# Interface substitutions in a minibinder against a putative T6SS immunity lipoprotein

The target was a putative T6SS immunity periplasmic lipoprotein from *Rosenbergiella australiborealis*.

Target sequence: MRRSLLLLALTLLLVSCHLPRQYLLPLKVVVENNSLCFSLPPEVMNHHGALYYAGASISLREEEGWRVLWQSSLQPPLSVIPQKKCFDDAPINWRAGTYSLLVVSSTAEGKVRHRFEKTFTLTQDRTGHLAL

Starting minibinder sequence: GIMTVEEFRELLRRAREDGDKLREVQYEKYPDTVNIFLYMEEAEGRNAVFEVYALLSDLDAMIELINEYKKEQAQQ

Backbone model:
Amino acid sequence: MRRSLLLLALTLLLVSCHLPRQYLLPLKVVVENNSLCFSLPPEVMNHHGALYYAGASISLREEEGWRVLWQSSLQPPLSVIPQKKCFDDAPINWRAGTYSLLVVSSTAEGKVRHRFEKTFTLTQDRTGHLAL
Amino acid sequence: GIMTVEEFRELLRRAREDGDKLREVQYEKYPDTVNIFLYMEEAEGRNAVFEVYALLSDLDAMIELINEYKKEQAQQ
Repeated sequence: MRRSLLLLALTLLLVSCHLPRQYLLPLKVVVENNSLCFSLPPEVMNHHGALYYAGASISLREEEGWRVLWQSSLQPPLSVIPQKKCFDDAPINWRAGTYSLLVVSSTAEGKVRHRFEKTFTLTQDRTGHLAL
Repeated sequence: GIMTVEEFRELLRRAREDGDKLREVQYEKYPDTVNIFLYMEEAEGRNAVFEVYALLSDLDAMIELINEYKKEQAQQ
């Protein structure tokens, strides 16, 4: 009896301490009008109806790791995520390099969150035009 | 559930054994607790997140462990 309860308690503690890894969902990026834009997977958008923008961050790959260049505020009220969102207003100095875009979404109730990520490489031609 | 400082130390030790590279940390603070999101790049190149729930009073100790992880990561 006591050993069975101890094993159950240890099992419960292991479940609590053994947080499963959550893998980030893909998102799509494109360059349009020399701006970086993203869209979420249609199946996730269709399944939940409206998803609300709960944050974003953009990081640049460096030799020693990733450096966060920009991140949004997580302060309410949250805006609806459009089918496509462009960073033409963001204070990001785009240059050639490898980047990571992280987008966090929430449902209207705030009960379900998803995290989306895309690692991508930008090049820049002689005229300053960006390309993936 | 709420993770202790020692459980968090063990989480980070296991992540290092697996070769996970810490990319970014995000915090969500509440009056008595904090949610800590560790964004990791696995050795295979997949991106994952650990969601850690902790007492706010433990946050300084957990930040020290995160900084040790980053420092050791940079030396490899």

All structures and binding outcomes described here were computational predictions, and none was measured experimentally.

## The binder's first and third strands

The first variant carried Arg23Tyr in the binder's first strand, where the arginine lay against target Trp66, hydrogen-bonded to Ser100 and formed a salt bridge with Glu117. It ranked worse than the starting design, which remained the incumbent, the best design so far. The complex could not be modelled reliably, but losing the charge that complemented Glu117 was a plausible cause.

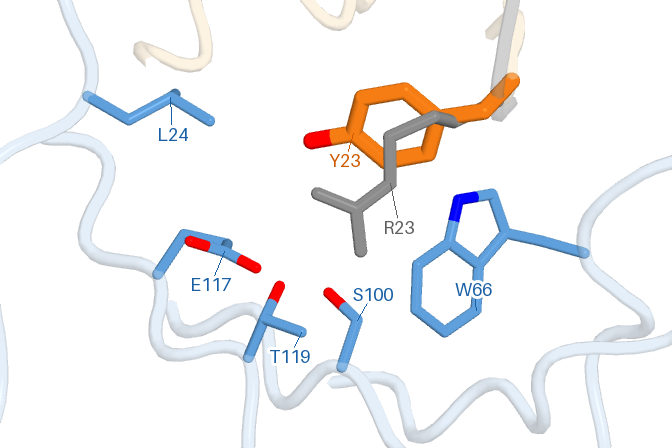
Arg23Tyr near target Trp66, Ser100 and Glu117, with the old side chain in gray, the new one in orange and target residues in blue. In every panel, a dashed line is a polar contact in that particular model; the text goes by what most predictions agree on, which may be fewer bonds.

In the third strand, Phe50Trp enlarged a ring that rested against target Arg21. Predicted binding was weaker. No dependable binding arrangement emerged, so a poor fit of the bulkier indole remained a conjecture.

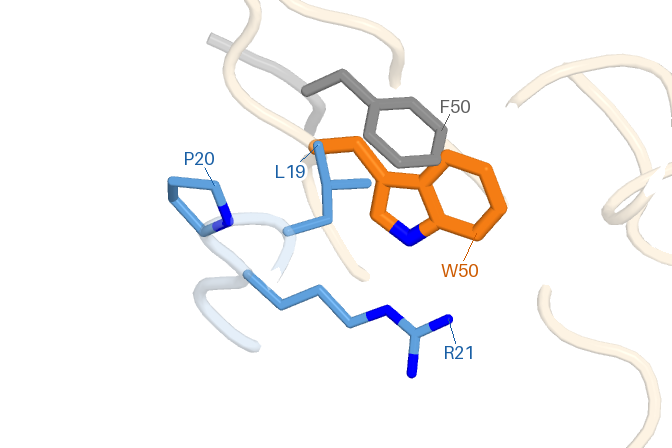
Phe50Trp beside target Leu19, Pro20 and Arg21.

Glu28Val replaced a first-strand glutamate that formed a salt bridge with target Arg113. The substitution was expected to reduce affinity. The binder's placement became uncertain, although valine's inability to pair with the arginine's charge offered a likely explanation.

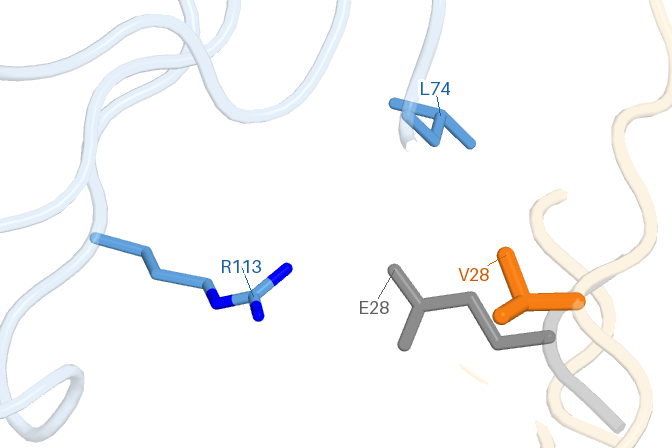
Glu28Val with target Leu74 and Arg113.

On the same strand, Glu24Gln exchanged a carboxylate, hydrogen-bonded to target Ser57, for an amide. This variant ranked better and became the incumbent. Gln24 kept the hydrogen bond and added contact with target Val68, suggesting that a neutral group of the same reach suited this partly nonpolar surface.

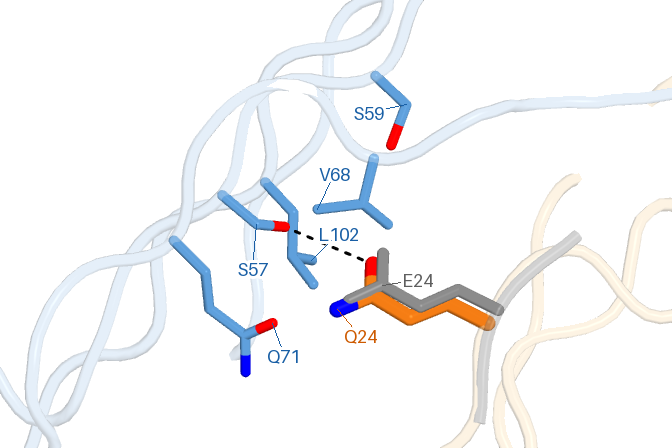
Glu24Gln among target Ser57, Ser59, Val68, Gln71 and Leu102.

## The strand pairing around target Tyr23 and Leu24

Asn47Val altered a third-strand residue that lay against target Leu24, shared a backbone hydrogen bond with it and also hydrogen-bonded to target Glu117. Predicted binding was far stronger, and the substitution was carried forward. Val47 retained both interactions with Leu24 while giving up the bond to Glu117. Valine favors extended backbones much more than asparagine does, so it may have steadied the strand pairing while offering the leucine a nonpolar neighbor.

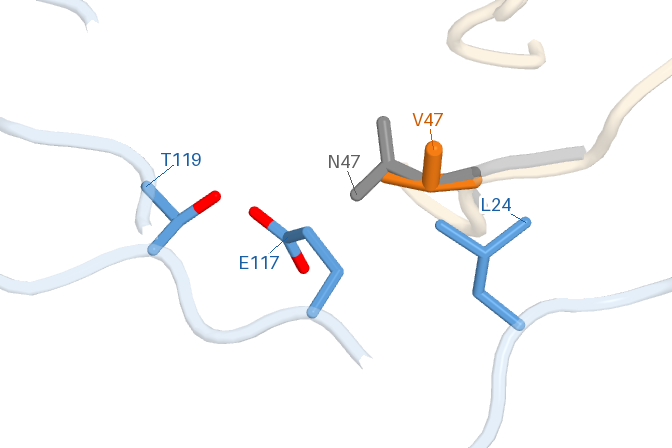
Asn47Val with target Leu24, Glu117 and Thr119.

The adjacent substitution, Arg46Glu, reversed the charge of a side chain lying against target Tyr23. It was expected to hurt binding and was not retained. Glu46 still met the tyrosine, so the contacts did not explain the result, though an aromatic face generally suits a cation better than an anion.

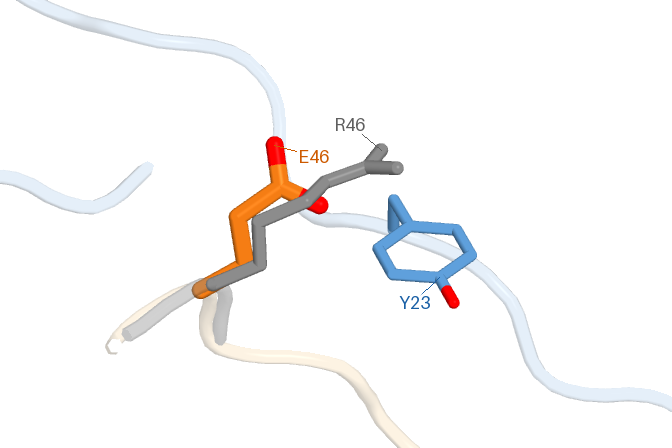
Arg46Glu beside target Tyr23.

Ala48Phe placed an aromatic ring in the third strand where alanine had touched target Arg21 and Tyr23. The variant ranked far better and took over as the incumbent. Phe48 had the same partners, and binder Glu51 gained a hydrogen bond to target Gln22. The ring probably covered more of the arginine and tyrosine than a methyl group could, perhaps with cation–π or aromatic interactions.

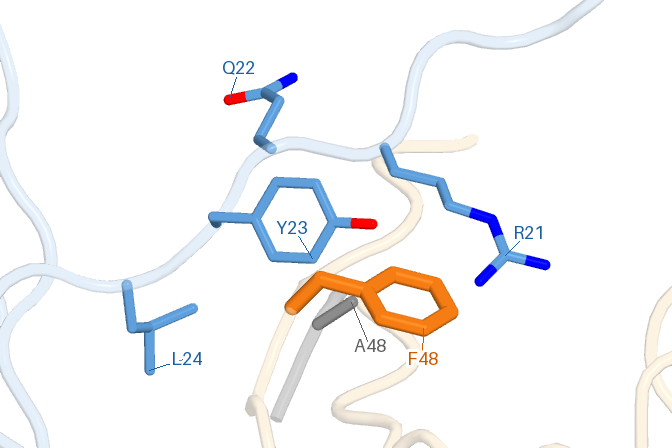
Ala48Phe along target Arg21, Gln22, Tyr23 and Leu24.

## The face of the target's sheet

Gln24Asn shortened the first-strand amide that hydrogen-bonded to target Ser57 and contacted Val68. Predicted binding was weaker than the incumbent's. Asn24 lost the hydrogen bond and only grazed Val68. Since both glutamate and glutamine had reached the serine, length appeared to matter here alongside neutrality.

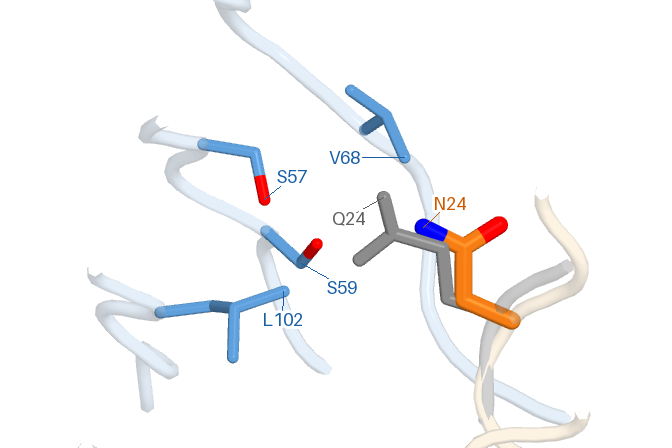
Gln24Asn with target Ser57, Ser59, Val68 and Leu102.

Arg23Gly removed the binder side chain that, in the incumbent, lay against target Trp66, hydrogen-bonded to Ser100 and Thr119, and paired with Glu117. A large reduction in affinity was expected. Gly23 kept only marginal contact with Trp66. Binder Gln24 also exchanged target Ser57 and Val68 for Ser59, Trp66 and Ser100, while binder Glu28 lost its salt bridge to target Arg113. With tyrosine also disfavored, the arginine seemed to anchor the first strand, and glycine's flexibility may have compounded its loss.

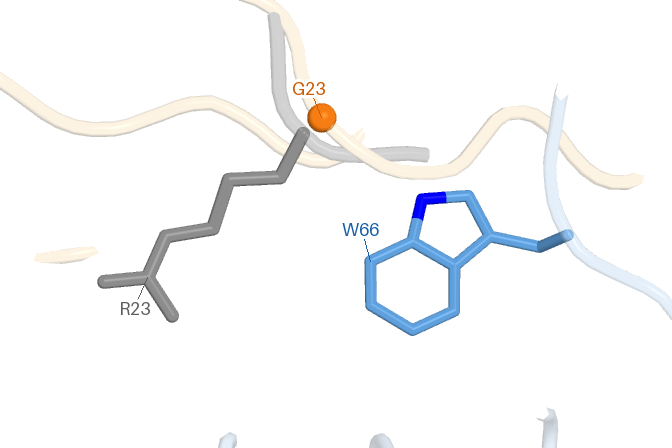
Arg23Gly near target Trp66, with the old binder laid onto the new pose.

In the second strand, Phe37Met replaced a ring resting on target Arg115 with a flexible thioether chain. The ranking was essentially unchanged, and Phe37 stayed. Methionine scarcely reached the arginine, which implied that close contact from this position contributed little.

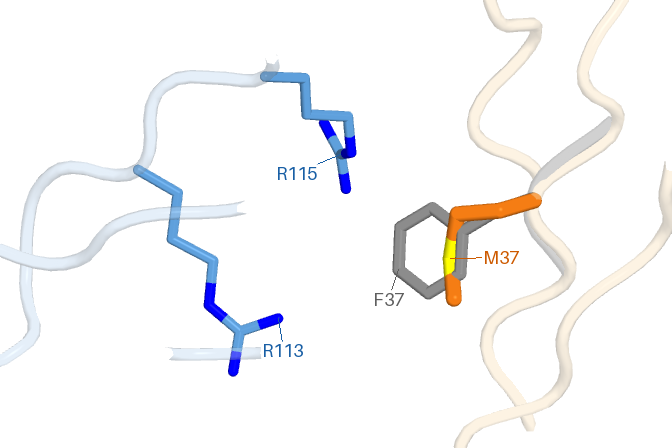
Phe37Met beside target Arg113 and Arg115.

## The region of target His18 and Leu19

Val52Ile enlarged a third-strand residue that only brushed target Leu19. Predicted binding was about the same, leaving the incumbent in place. Isoleucine made equally slight contact, so the added carbon apparently found no useful surface.

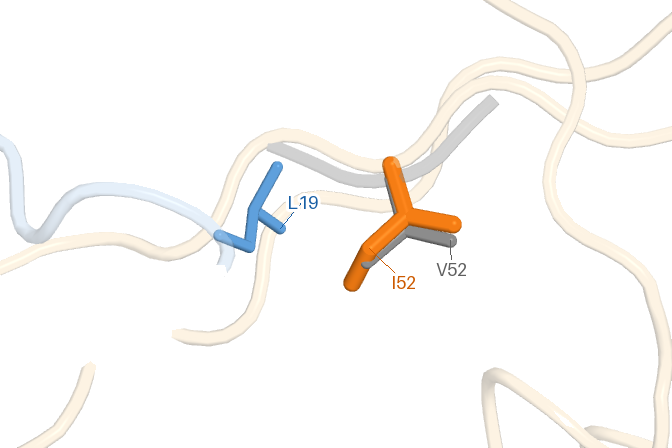
Val52Ile near target Leu19.

Arg14His changed a residue in the binder's first helix that had glancing contact with target His18. It was expected neither to help nor to hurt, and was not adopted. His14 had no persistent target partner, consistent with a peripheral position.

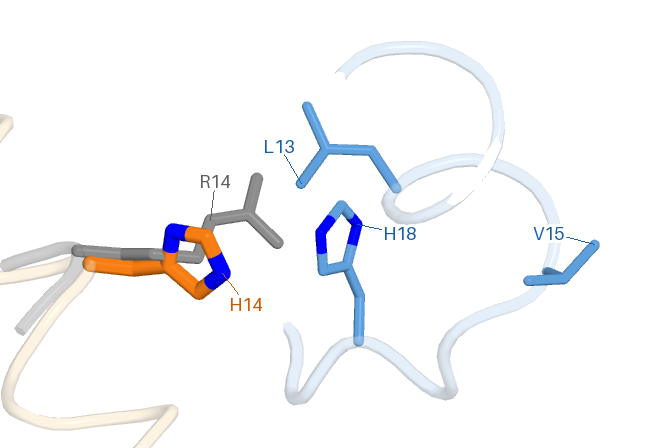
Arg14His with target Leu13, Val15 and His18.

## The binder's second strand

Glu42Tyr replaced a glutamate that formed a salt bridge with target Arg21 and both lay against and hydrogen-bonded to Tyr23. The variant ranked far worse. The binder shifted on the target, with Tyr42 now meeting target Leu24 and Leu102. Binder Val49 lost its packing against target Gln22, and binder Phe50 parted from target Pro20 and Arg21. The bulky ring probably could not reproduce the glutamate's interactions and favored an arrangement that engaged the target loop less well.

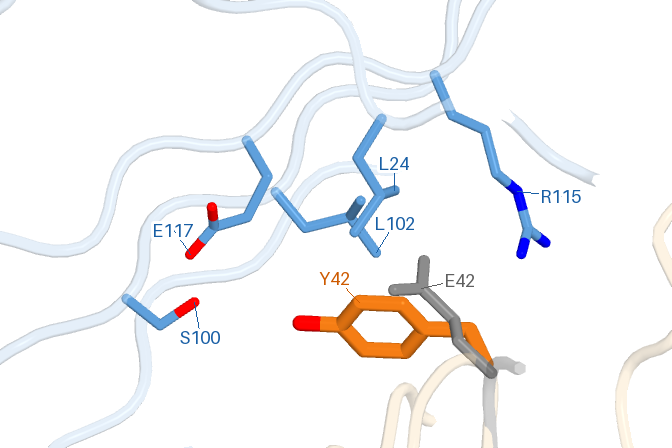
Glu42Tyr with target Leu24, Ser100, Leu102, Arg115 and Glu117, with the old binder superimposed on the new pose.

Glu41Leu altered the neighboring residue, which had begun with a salt bridge to target Arg61 and a hydrogen bond to Trp66 but only skimmed Trp66 in the incumbent. The substitution was expected to hurt binding. Leu41 made no sustained target contact, and binder Gln24 lost its contact with target Val68. The penalty may therefore have been indirect, arising from a small change in how the first strand sat.

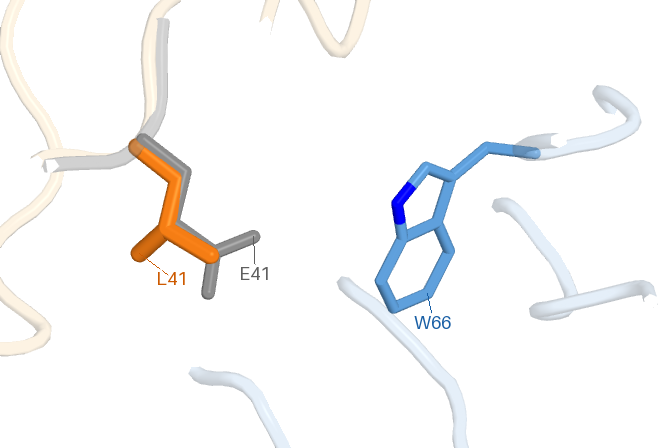
Glu41Leu near target Trp66.

## The target loop from Leu19 to Tyr23

Met3Leu changed a loop residue near the binder's amino terminus that rested against target Leu19. The variant ranked about level with the incumbent and was not kept. Leu3 no longer engaged the target consistently, suggesting that the methionine's contact was dispensable.

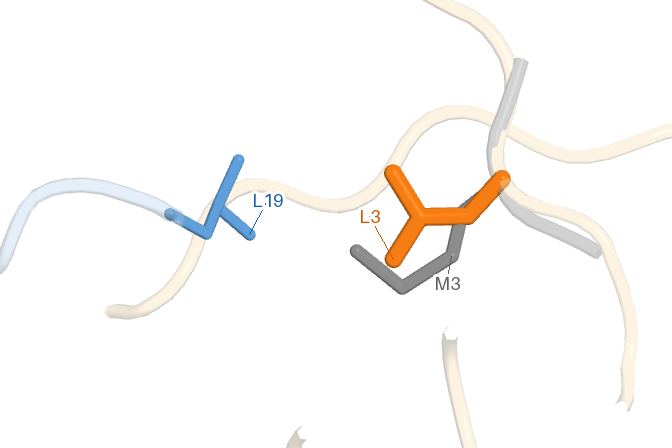
Met3Leu near target Leu19.

Phe48Tyr added a hydroxyl to the binder ring lying against target Arg21 and Tyr23. Expected affinity hardly changed, and Phe48 remained. Tyr48 kept both partners, while binder Glu51 traded its hydrogen bond to target Gln22 for simple packing. Taken with the alanine comparison, this pointed to the ring as the useful feature.

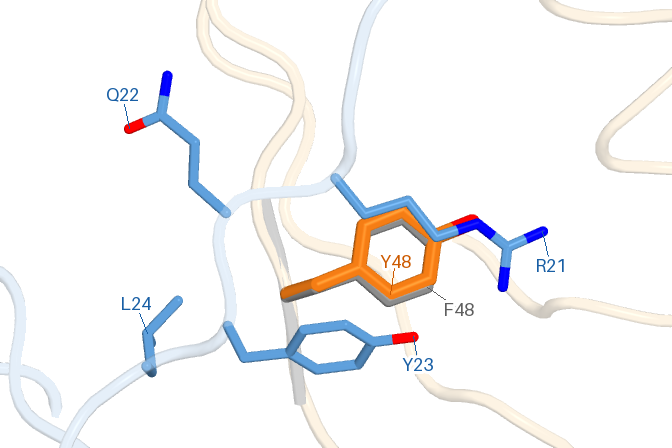
Phe48Tyr along target Arg21, Gln22, Tyr23 and Leu24.

In the first helix, Asp18Met replaced an aspartate that formed a salt bridge with target Arg21. Predicted binding was similar, so the incumbent stood. Met18 made only faint contact with the arginine, binder Val47 lost its packing against target Leu24, and binder Glu51 lost its hydrogen bond to target Gln22. The contacts did not explain why these losses were tolerated.

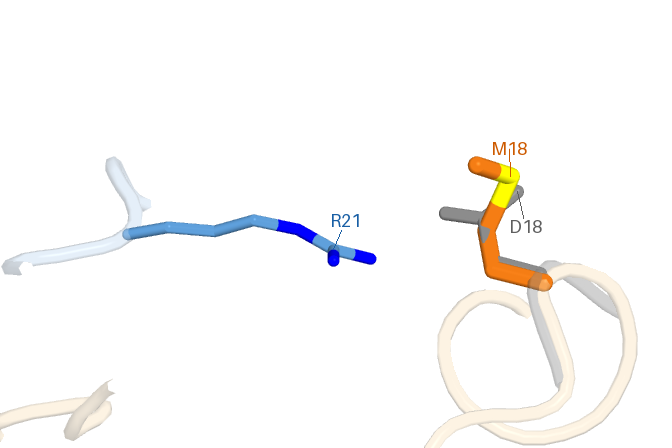
Asp18Met beside target Arg21.

Glu42Gln neutralized the second-strand glutamate that paired with target Arg21 and engaged Tyr23. It made no appreciable difference to the ranking and was not carried forward. Gln42 lost the salt bridge but preserved both the hydrogen bond and the packing with Tyr23. Set against Glu42Tyr, this suggested that shape and the fit to Tyr23 mattered more than charge.

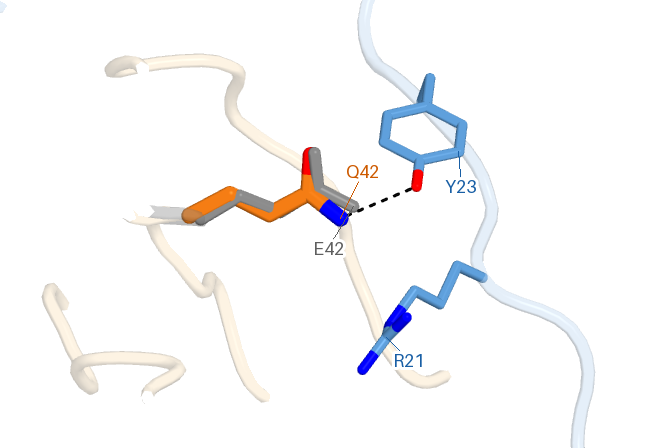
Glu42Gln with target Arg21 and Tyr23.

## The interface as a whole

The best design overall combined Glu24Gln, Asn47Val and Ala48Phe. It ranked far better than the starting design, and its interface was predicted with confidence.

Final sequence: GIMTVEEFRELLRRAREDGDKLRQVQYEKYPDTVNIFLYMEEAEGRVFVFEVYALLSDLDAMIELINEYKKEQAQQ

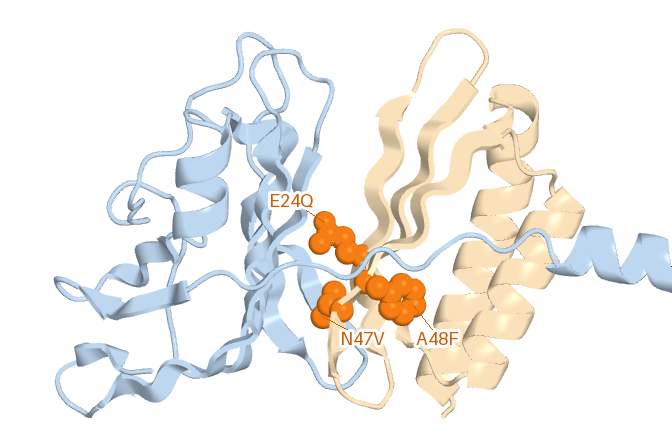
The final complex, with the target in pale blue, the binder in pale orange and the side chains that differ from the start as orange spheres.

The predictions favored a binder strand paired with the target's loop, through backbone hydrogen bonds from binder Val47 and Val49 to target Leu24 and Gln22, respectively. The largest gains came along this strand, from a nonpolar, β-branched residue at position 47 and an aromatic ring at 48, where phenylalanine and tyrosine served alike against target Arg21 and Tyr23. Nearby, the preferred binder residues were glutamate or glutamine at 42, arginine at 46 and phenylalanine at 50.

Against the target's sheet, the predictions favored binder Arg23 opposite target Trp66 and Glu117, a neutral amide at 24 long enough to reach target Ser57 and Val68, and binder Glu28 opposite target Arg113. Binder Tyr39 and Glu51 both engaged target Arg115, but their importance was not tested. Binder positions 3, 14, 18, 37 and 52 each tolerated the substitution tried, without gain.

The changes to avoid, according to the predictions, were above all glycine at binder position 23 and tyrosine at 42, both of which disturbed contacts elsewhere. Weaker binding was also predicted for tyrosine at 23, a shorter amide at 24, nonpolar replacements for the glutamates at 28 and 41, charge reversal at 46 and a larger ring at 50.